# Designing an antibody Fv against Sm protein F

Sm protein F is a small eukaryotic protein that forms part of the Sm ring in spliceosomal ribonucleoproteins.

Target sequence: MATIPVNPKPFLNNLTGKPVIVKLKWGMEYKGYLVSVDSYMNLQLANTEEYIEGQFTGNLGEILISQVLFHCLYL

The site lies mostly on β-strands and their connecting loops, where hydrophobic patches sit beside acidic side chains.

Starting Fv: VH: EVQLVQSGAEVKKPGASVKVSCKASGYTGPIYVYHWVRQAPGQGLEWIGGIVSDDGEAKYRQKFQGRVTMTADTSTSTVYMELSSLRSEDTAVYYCARRLLIFILTRGPRSYFVWGQGTLVTVSS VL: DVQVTQSPSSLSASVGDRVTITCRSSQSSSLSILLSYFSWYLHKPGKAPQLLIYEVSKRASGVPDRFSGSGSGTDFTLTISSLQPEDFATYYCMQALFISITFGQGTKVEIK

The prefixes H: and L: mark the binder's heavy and light chains, and target residues have no prefix. Numbering runs sequentially along each chain.

At the start, CDR-H3 pairs with the target backbone at E62 and L64. CDR-H2 meets W26, CDR-H1 touches M28, and CDR-L1 lies over D38, N42 and L64. All structures and binding effects here come from computation rather than experiment. Each candidate is built on, and compared with, the working design, meaning the best so far.

## 1. H:L101->I + H:I102->Y + H:R107->I

This combination is predicted to destabilize the complex. In the starting CDR-H3, H:L101 contacts W26 and L69, H:I102 sits among L24, Y30, I63 and I65, and H:R107 hydrogen-bonds to the N59 backbone. Tyrosine may be too bulky at H:102, but the candidate cannot be placed reliably, so the cause is uncertain.

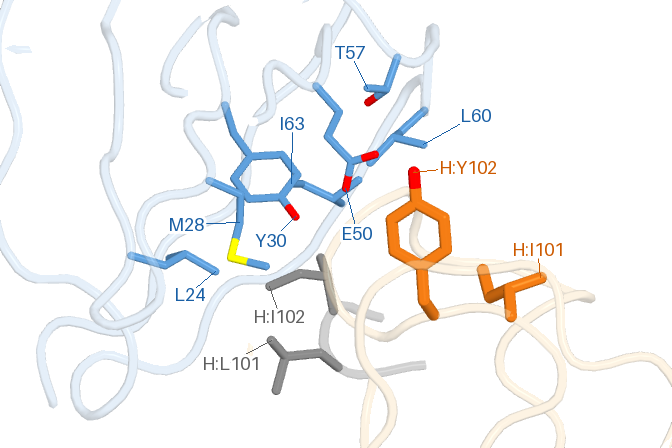
H:I102->Y and H:L101->I are overlaid on the earlier pose near L24, Y30 and I63, with old side chains gray, new ones orange and target residues blue. Throughout, dashed lines are the polar contacts of just the one model drawn; the text follows the consensus of the predictions, so the two can differ.

## 2. H:I31->R

The calculation favors this substitution, and the candidate becomes the working design. In CDR-H1, isoleucine rests against M28, whereas arginine reaches E50 and forms a salt bridge. H:P30 also gains contact with I52, while H:I102 loses L24. Pairing a long, positive side chain with an acidic one is the likely source of the gain.

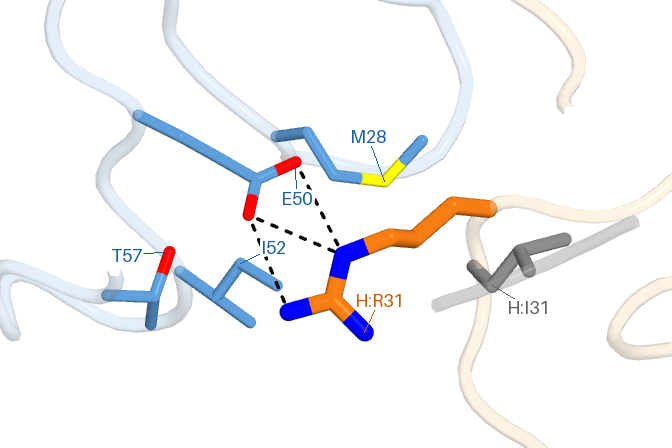
H:I31->R is shown with M28, E50 and I52.

## 3. H:F103->P + H:L105->P + H:T106->G

This candidate is expected to be a much weaker binder. The original residues hydrogen-bond to the backbone of L64, E62 and L60, respectively. No dependable pose emerges for the variant, but proline lacks an amide hydrogen and restricts the backbone, so it plausibly disrupts the strand-like pairing.

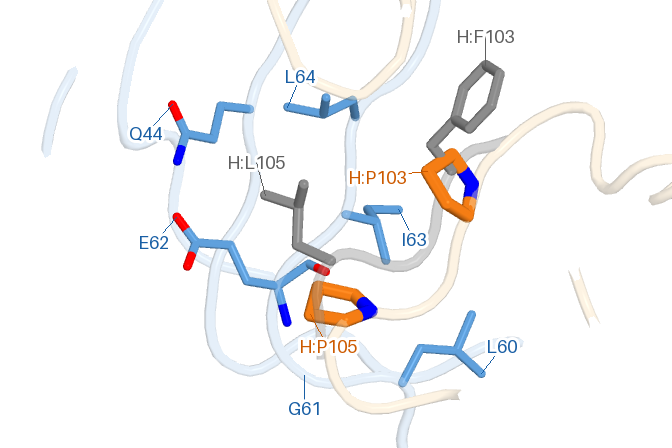
H:L105->P and H:F103->P are overlaid on the earlier pose beside E62, I63 and L64.

## 4. L:F98->Y

Predicted stability is essentially unchanged, so phenylalanine stays. This CDR-L3 ring touches S66 and V68, while tyrosine touches only V68. The added hydroxyl appears to find no useful partner.

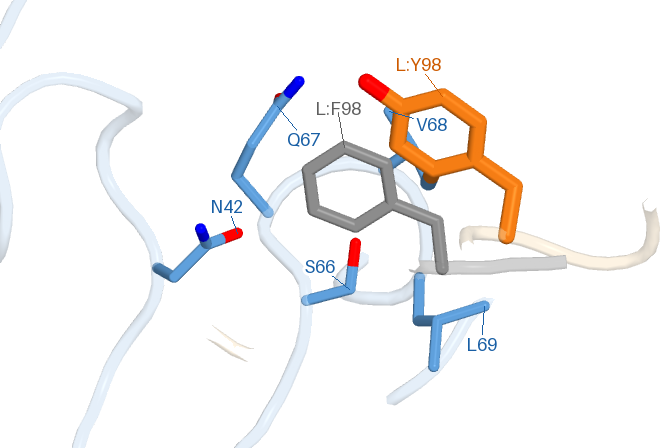
L:F98->Y is shown near S66, V68 and L69.

## 5. H:F103->M + L:I33->N + L:Y37->I

The calculation disfavors this set. All the original side chains lie against L64. Methionine keeps that contact and the backbone hydrogen bond, but in CDR-L1, L:N33 only grazes N42 and L:I37 makes no lasting contact. Reduced hydrophobic cover over L64 is a reasonable explanation, and a bond from H:R107 to the N59 backbone does not compensate.

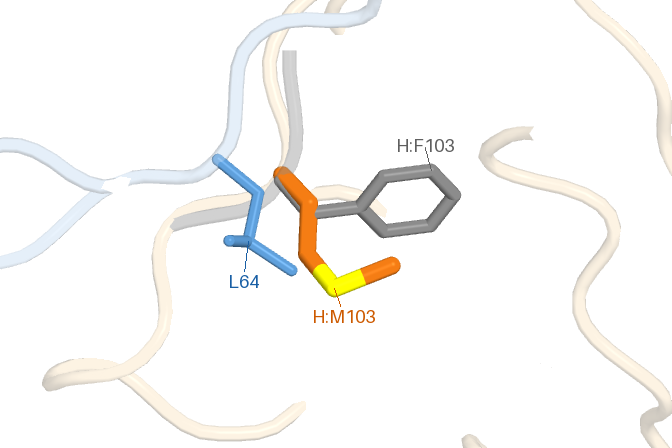
H:F103->M is shown beside L64.

## 6. H:I102->L + H:F103->S + H:L105->Y

These substitutions are predicted to destabilize the complex severely. They alter the CDR-H3 segment that covers Y30 and E62 through I65. Serine removes much nonpolar surface, and the other substitutions reshape its neighbors. Without a trustworthy pose, the damage cannot be traced to a particular contact.

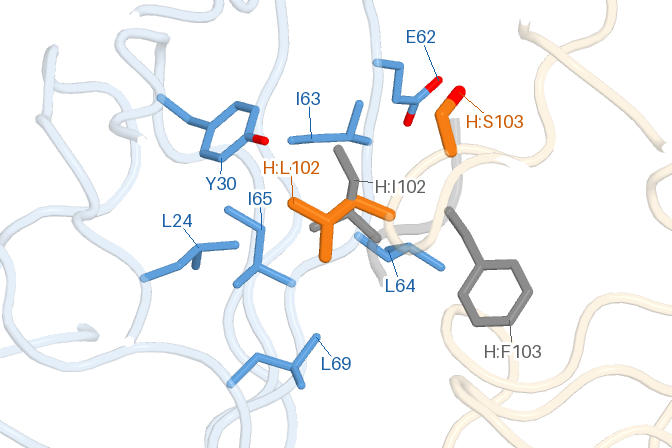
H:I102->L and H:F103->S appear with Y30, I63, L64 and I65.

## 7. H:I102->V

The candidate is expected to bind about equally well and is not carried forward. Valine retains isoleucine's contacts with Y30, I63 and I65, although L:L31 loses D38 elsewhere. This hydrophobic patch seems to tolerate a smaller β-branched residue.

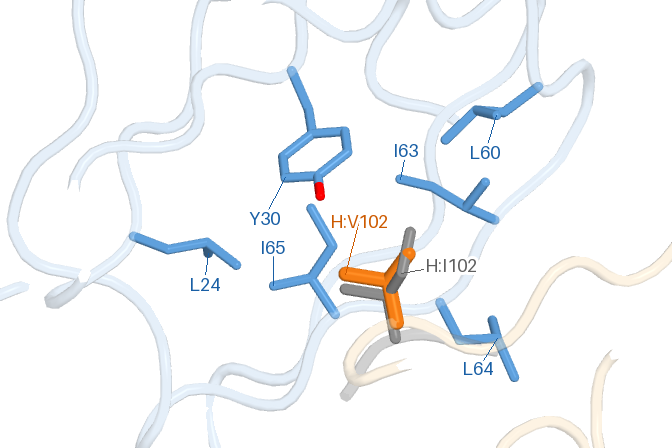
H:I102->V is shown among Y30, I63 and I65.

## 8. H:D54->A + H:L105->R + L:I33->F

Together these are predicted to stabilize the complex, and all enter the working design. H:A54 touches W26, where aspartate had no persistent contact. H:R105 preserves leucine's backbone bond to E62 and its packing against E62 and L64, and adds a salt bridge to E62. L:F33 extends from L64 to N42, and H:I104 gains I63.

Both charge pairing and fuller packing could contribute, and this comparison cannot separate them.

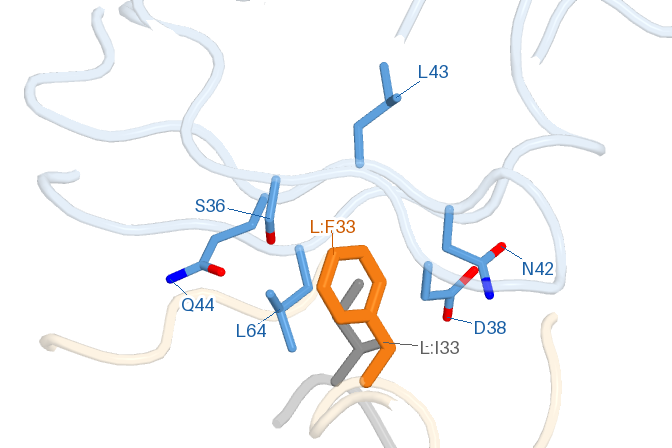
L:I33->F is shown with D38, N42, Q44 and L64.

## 9. H:D55->I + H:I102->L + H:F103->W

This candidate is expected to be a weaker binder. H:I55 still touches W26 but cannot make aspartate's hydrogen bond. H:V52 and H:A54 also lose W26, although H:E57 now bonds to it. In CDR-H3, H:L102 keeps Y30 but gives up I63 and I65. H:W103 retains the L64 pairing and adds I63, while H:R105 loses L64. The new contacts apparently fail to offset the disturbed packing.

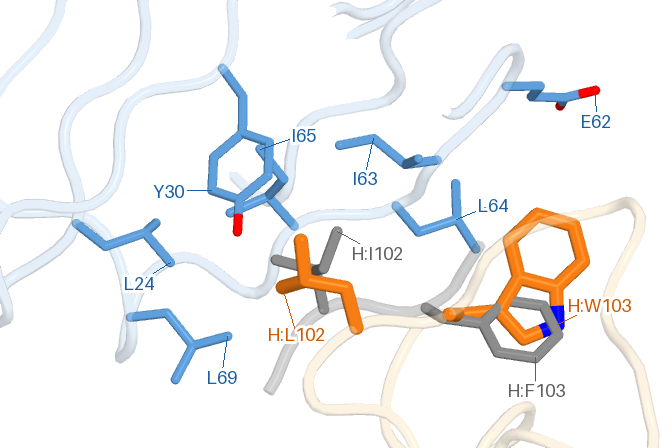
H:I102->L and H:F103->W appear beside Y30, I63, L64 and I65.

## 10. H:T106->N

The calculation is indifferent to this substitution, and threonine stays. Threonine bonds to the L60 backbone and touches G61 and E62, whereas asparagine has no stable partner. Neighboring H:R107 picks up L60 and a bond to the N59 backbone, which may balance the loss.

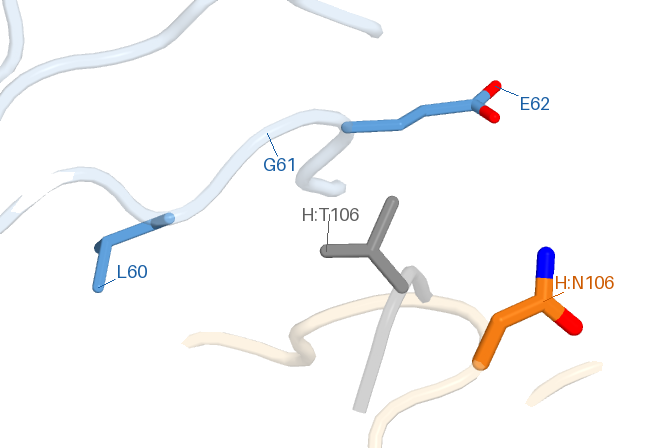
H:T106->N is shown near L60, G61 and E62.

## 11. H:F103->I + L:V56->A + L:S100->P

This candidate is expected to be a stronger binder and becomes the working design. H:I103 keeps phenylalanine's backbone bond and packing with L64. Neither L:56 in CDR-L2 nor L:100 in CDR-L3 steadily contacts the target, before or after.

The contacts change elsewhere. L:L31 trades packing on D38 for backbone hydrogen bonding to S39, and L:S32 meets Y40, while H:T106 loses E62 and L:F98 loses W26. The benefit may come indirectly from a reseated CDR-L1, but no single substitution can be credited.

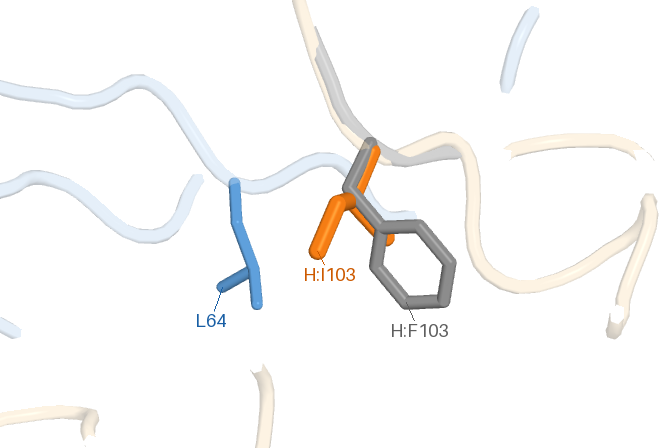
H:F103->I is shown beside L64.

## 12. H:V52->I + H:L101->Y + L:S32->T

The set is predicted to destabilize the complex. Both heavy-chain positions keep W26, with H:I52 adding F70 and H:Y101 exchanging L69 for L24 and M28. L:T32 loses serine's contact with Y40, and the bonds from L:L31 to S39 and L:F33 to D38 disappear. Loosening of CDR-L1 may explain the result, despite a new bond from L:S30 to D38.

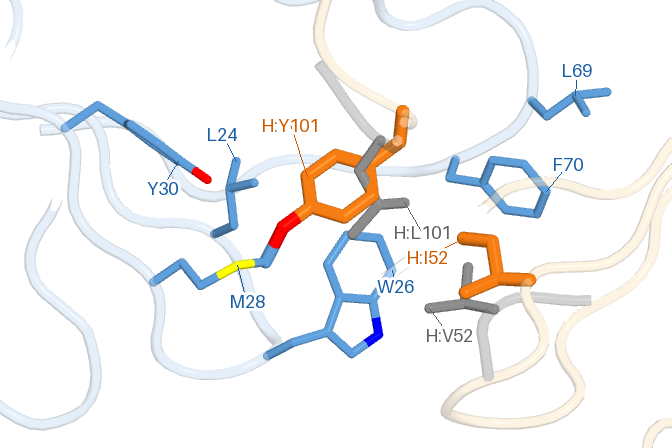
H:L101->Y and H:V52->I appear with W26, M28, L69 and F70.

## 13. H:R31->L + H:R105->K + L:F33->Q

The calculation strongly disfavors this combination. H:L31 gives up the E50 salt bridge and rests on M28, whereas H:K105 preserves arginine's interactions, including the E62 salt bridge.

In the working design, L:F33 nestles among S36, V37, D38, N42, L43, Q44 and L64. Glutamine hydrogen-bonds to S36 and the N42 backbone but packs only against D38 and N42, and the L:L31 and L:S32 contacts with S39 and Y40 vanish. The substitutions at H:31 and L:33 therefore look more costly than the lysine.

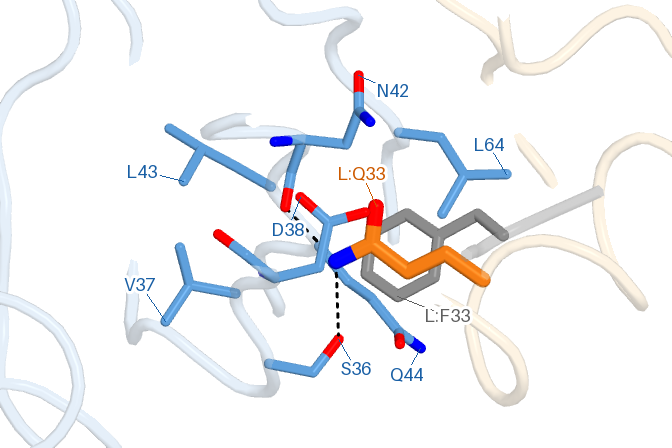
L:F33->Q is shown among S36, D38, N42 and L64.

## 14. H:R31->I + L:F33->I + L:F98->G

Weaker binding is expected from this candidate. H:I31 exchanges the E50 salt bridge for contact with M28, reversing the substitution of candidate 2. L:I33 reaches only D38 and N42, and glycine removes the L:F98 ring, which by now lies against Y40. The S39 bonding is also partly lost. Each change could contribute.

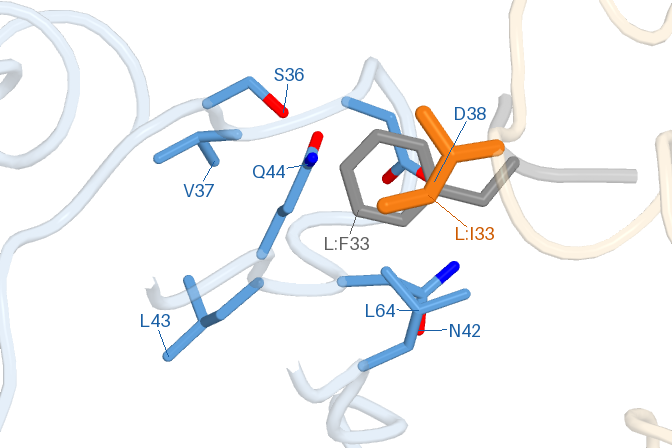
L:F33->I is shown with D38, N42 and L64.

## 15. H:I103->R + L:F33->I + L:Y37->F

These substitutions are predicted to destabilize the complex greatly. H:R103 keeps the backbone pairing, and both it and L:F37 still touch L64. L:I33 retains only N42 and L64, while L:L31 and L:S32 release S39 and Y40. Placing a charge against hydrophobic L64 may add a penalty, though the contacts alone do not explain the size of the drop.

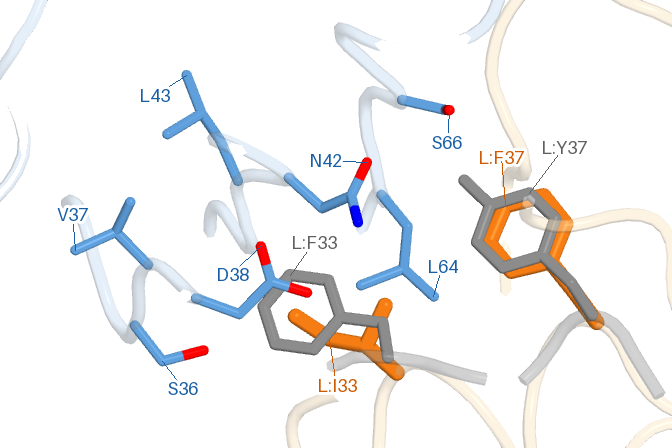
L:F33->I and L:Y37->F appear near D38, N42 and L64.

## 16. L:L97->Y

This substitution is disfavored by the calculation. Leucine in CDR-L3 only brushes D38, N42 and S66. Tyrosine hydrogen-bonds to D38 and N42 and packs against Y40 and N42, yet L:L31 loses its bonds to S39 and L:S32 loses Y40. The larger ring probably displaces CDR-L1, showing how new local contacts can cost a neighboring loop more than they gain.

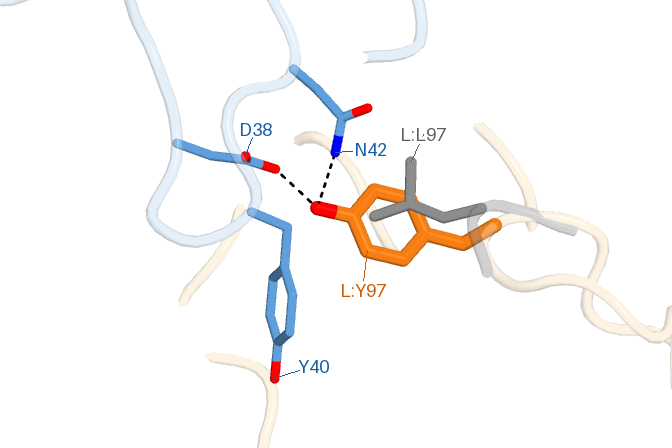
L:L97->Y is shown with D38, Y40 and N42.

## 17. H:E57->D

Predicted binding stays about level, so glutamate remains. This CDR-H2 residue skims K25 and W26, and the shorter aspartate skims only W26. A peripheral position that keeps its charge plausibly has little to gain or lose.

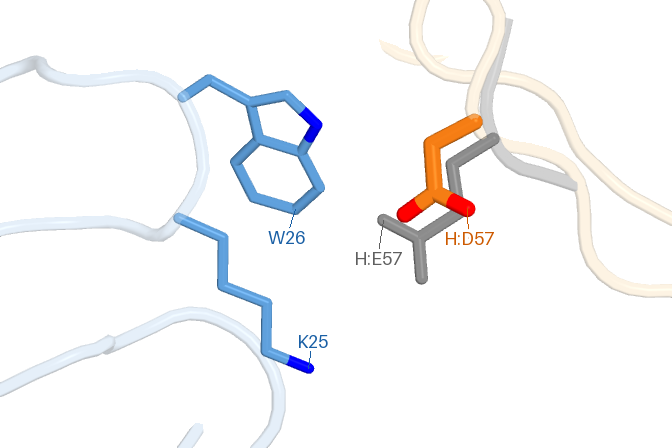
H:E57->D is shown near K25 and W26.

## 18. H:V52->I + L:S30->L + L:F33->I

This candidate is expected to be a weaker binder. H:52 touches W26 with either side chain, and L:30 has no steady partner in either form. L:I33 keeps D38, N42, L43 and L64 but loses S36, V37, Q44 and the backbone bond to D38. The bond from L:Q27 to Y40 and part of the S39 bonding also go. Removal of the aromatic ring is the likeliest cause, though it is not tested alone.

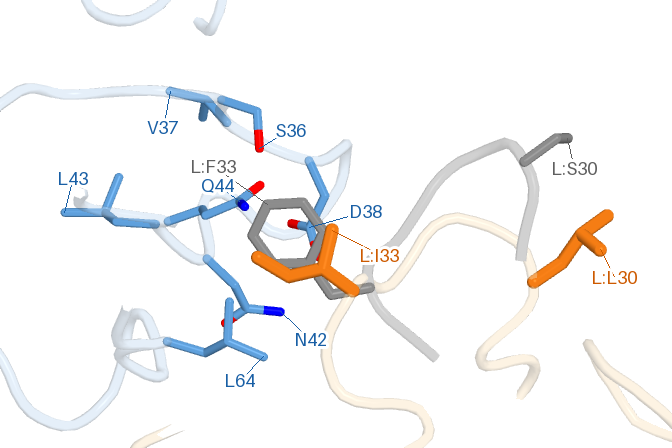
L:F33->I and L:S30->L appear with S36, D38, N42 and Q44.

## The resulting design

Candidate 11 is the best overall and is predicted to bind far more strongly than the start. It carries H:I31->R + H:D54->A + H:F103->I + H:L105->R + L:I33->F + L:V56->A + L:S100->P.

Final Fv: VH: EVQLVQSGAEVKKPGASVKVSCKASGYTGPRYVYHWVRQAPGQGLEWIGGIVSADGEAKYRQKFQGRVTMTADTSTSTVYMELSSLRSEDTAVYYCARRLLIIIRTRGPRSYFVWGQGTLVTVSS VL: DVQVTQSPSSLSASVGDRVTITCRSSQSSSLSFLLSYFSWYLHKPGKAPQLLIYEASKRASGVPDRFSGSGSGTDFTLTISSLQPEDFATYYCMQALFIPITFGQGTKVEIK

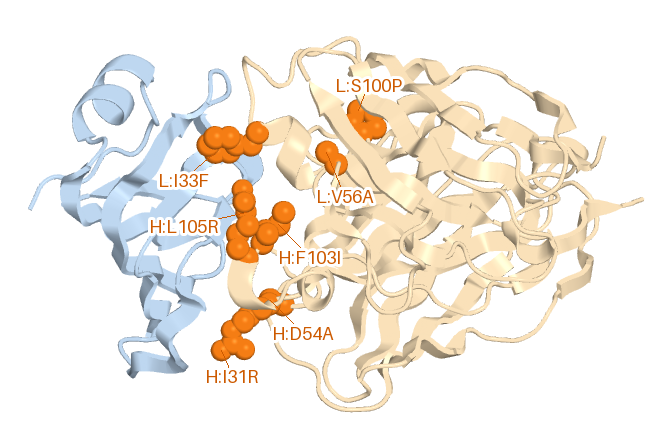
The final complex shows the target in pale blue and the binder in pale orange, with side chains that differ from the start as orange spheres.

## What this target wants from a binder

The predictions favor a CDR-H3 whose backbone pairs with L64 and E62 through H:103 and H:105. Hydrophobic side chains support it: isoleucine or valine at H:102 against Y30, I63 and I65, and isoleucine or phenylalanine at H:103 against L64, alongside L:Y37. W26 is held by nonpolar H:V52 and H:L101 and a hydrogen bond from H:D55.

They also favor positive residues facing the target's glutamates. Arginine at H:31, opposite E50, is the only gain isolated by a single substitution, while arginine at H:105, opposite E62, is supported as part of a group.

On the light chain, the preferred arrangement has phenylalanine at L:33 filling the surface around D38, N42 and L64, with the L:L31 backbone bonded to S39 and L:S32 against Y40.

The calculations argue against prolines in the paired stretch of CDR-H3, smaller or polar replacements for L:F33, and tyrosine at L:97. More tentatively, they discourage a bulky ring at H:102 and a polar or charged residue at H:103.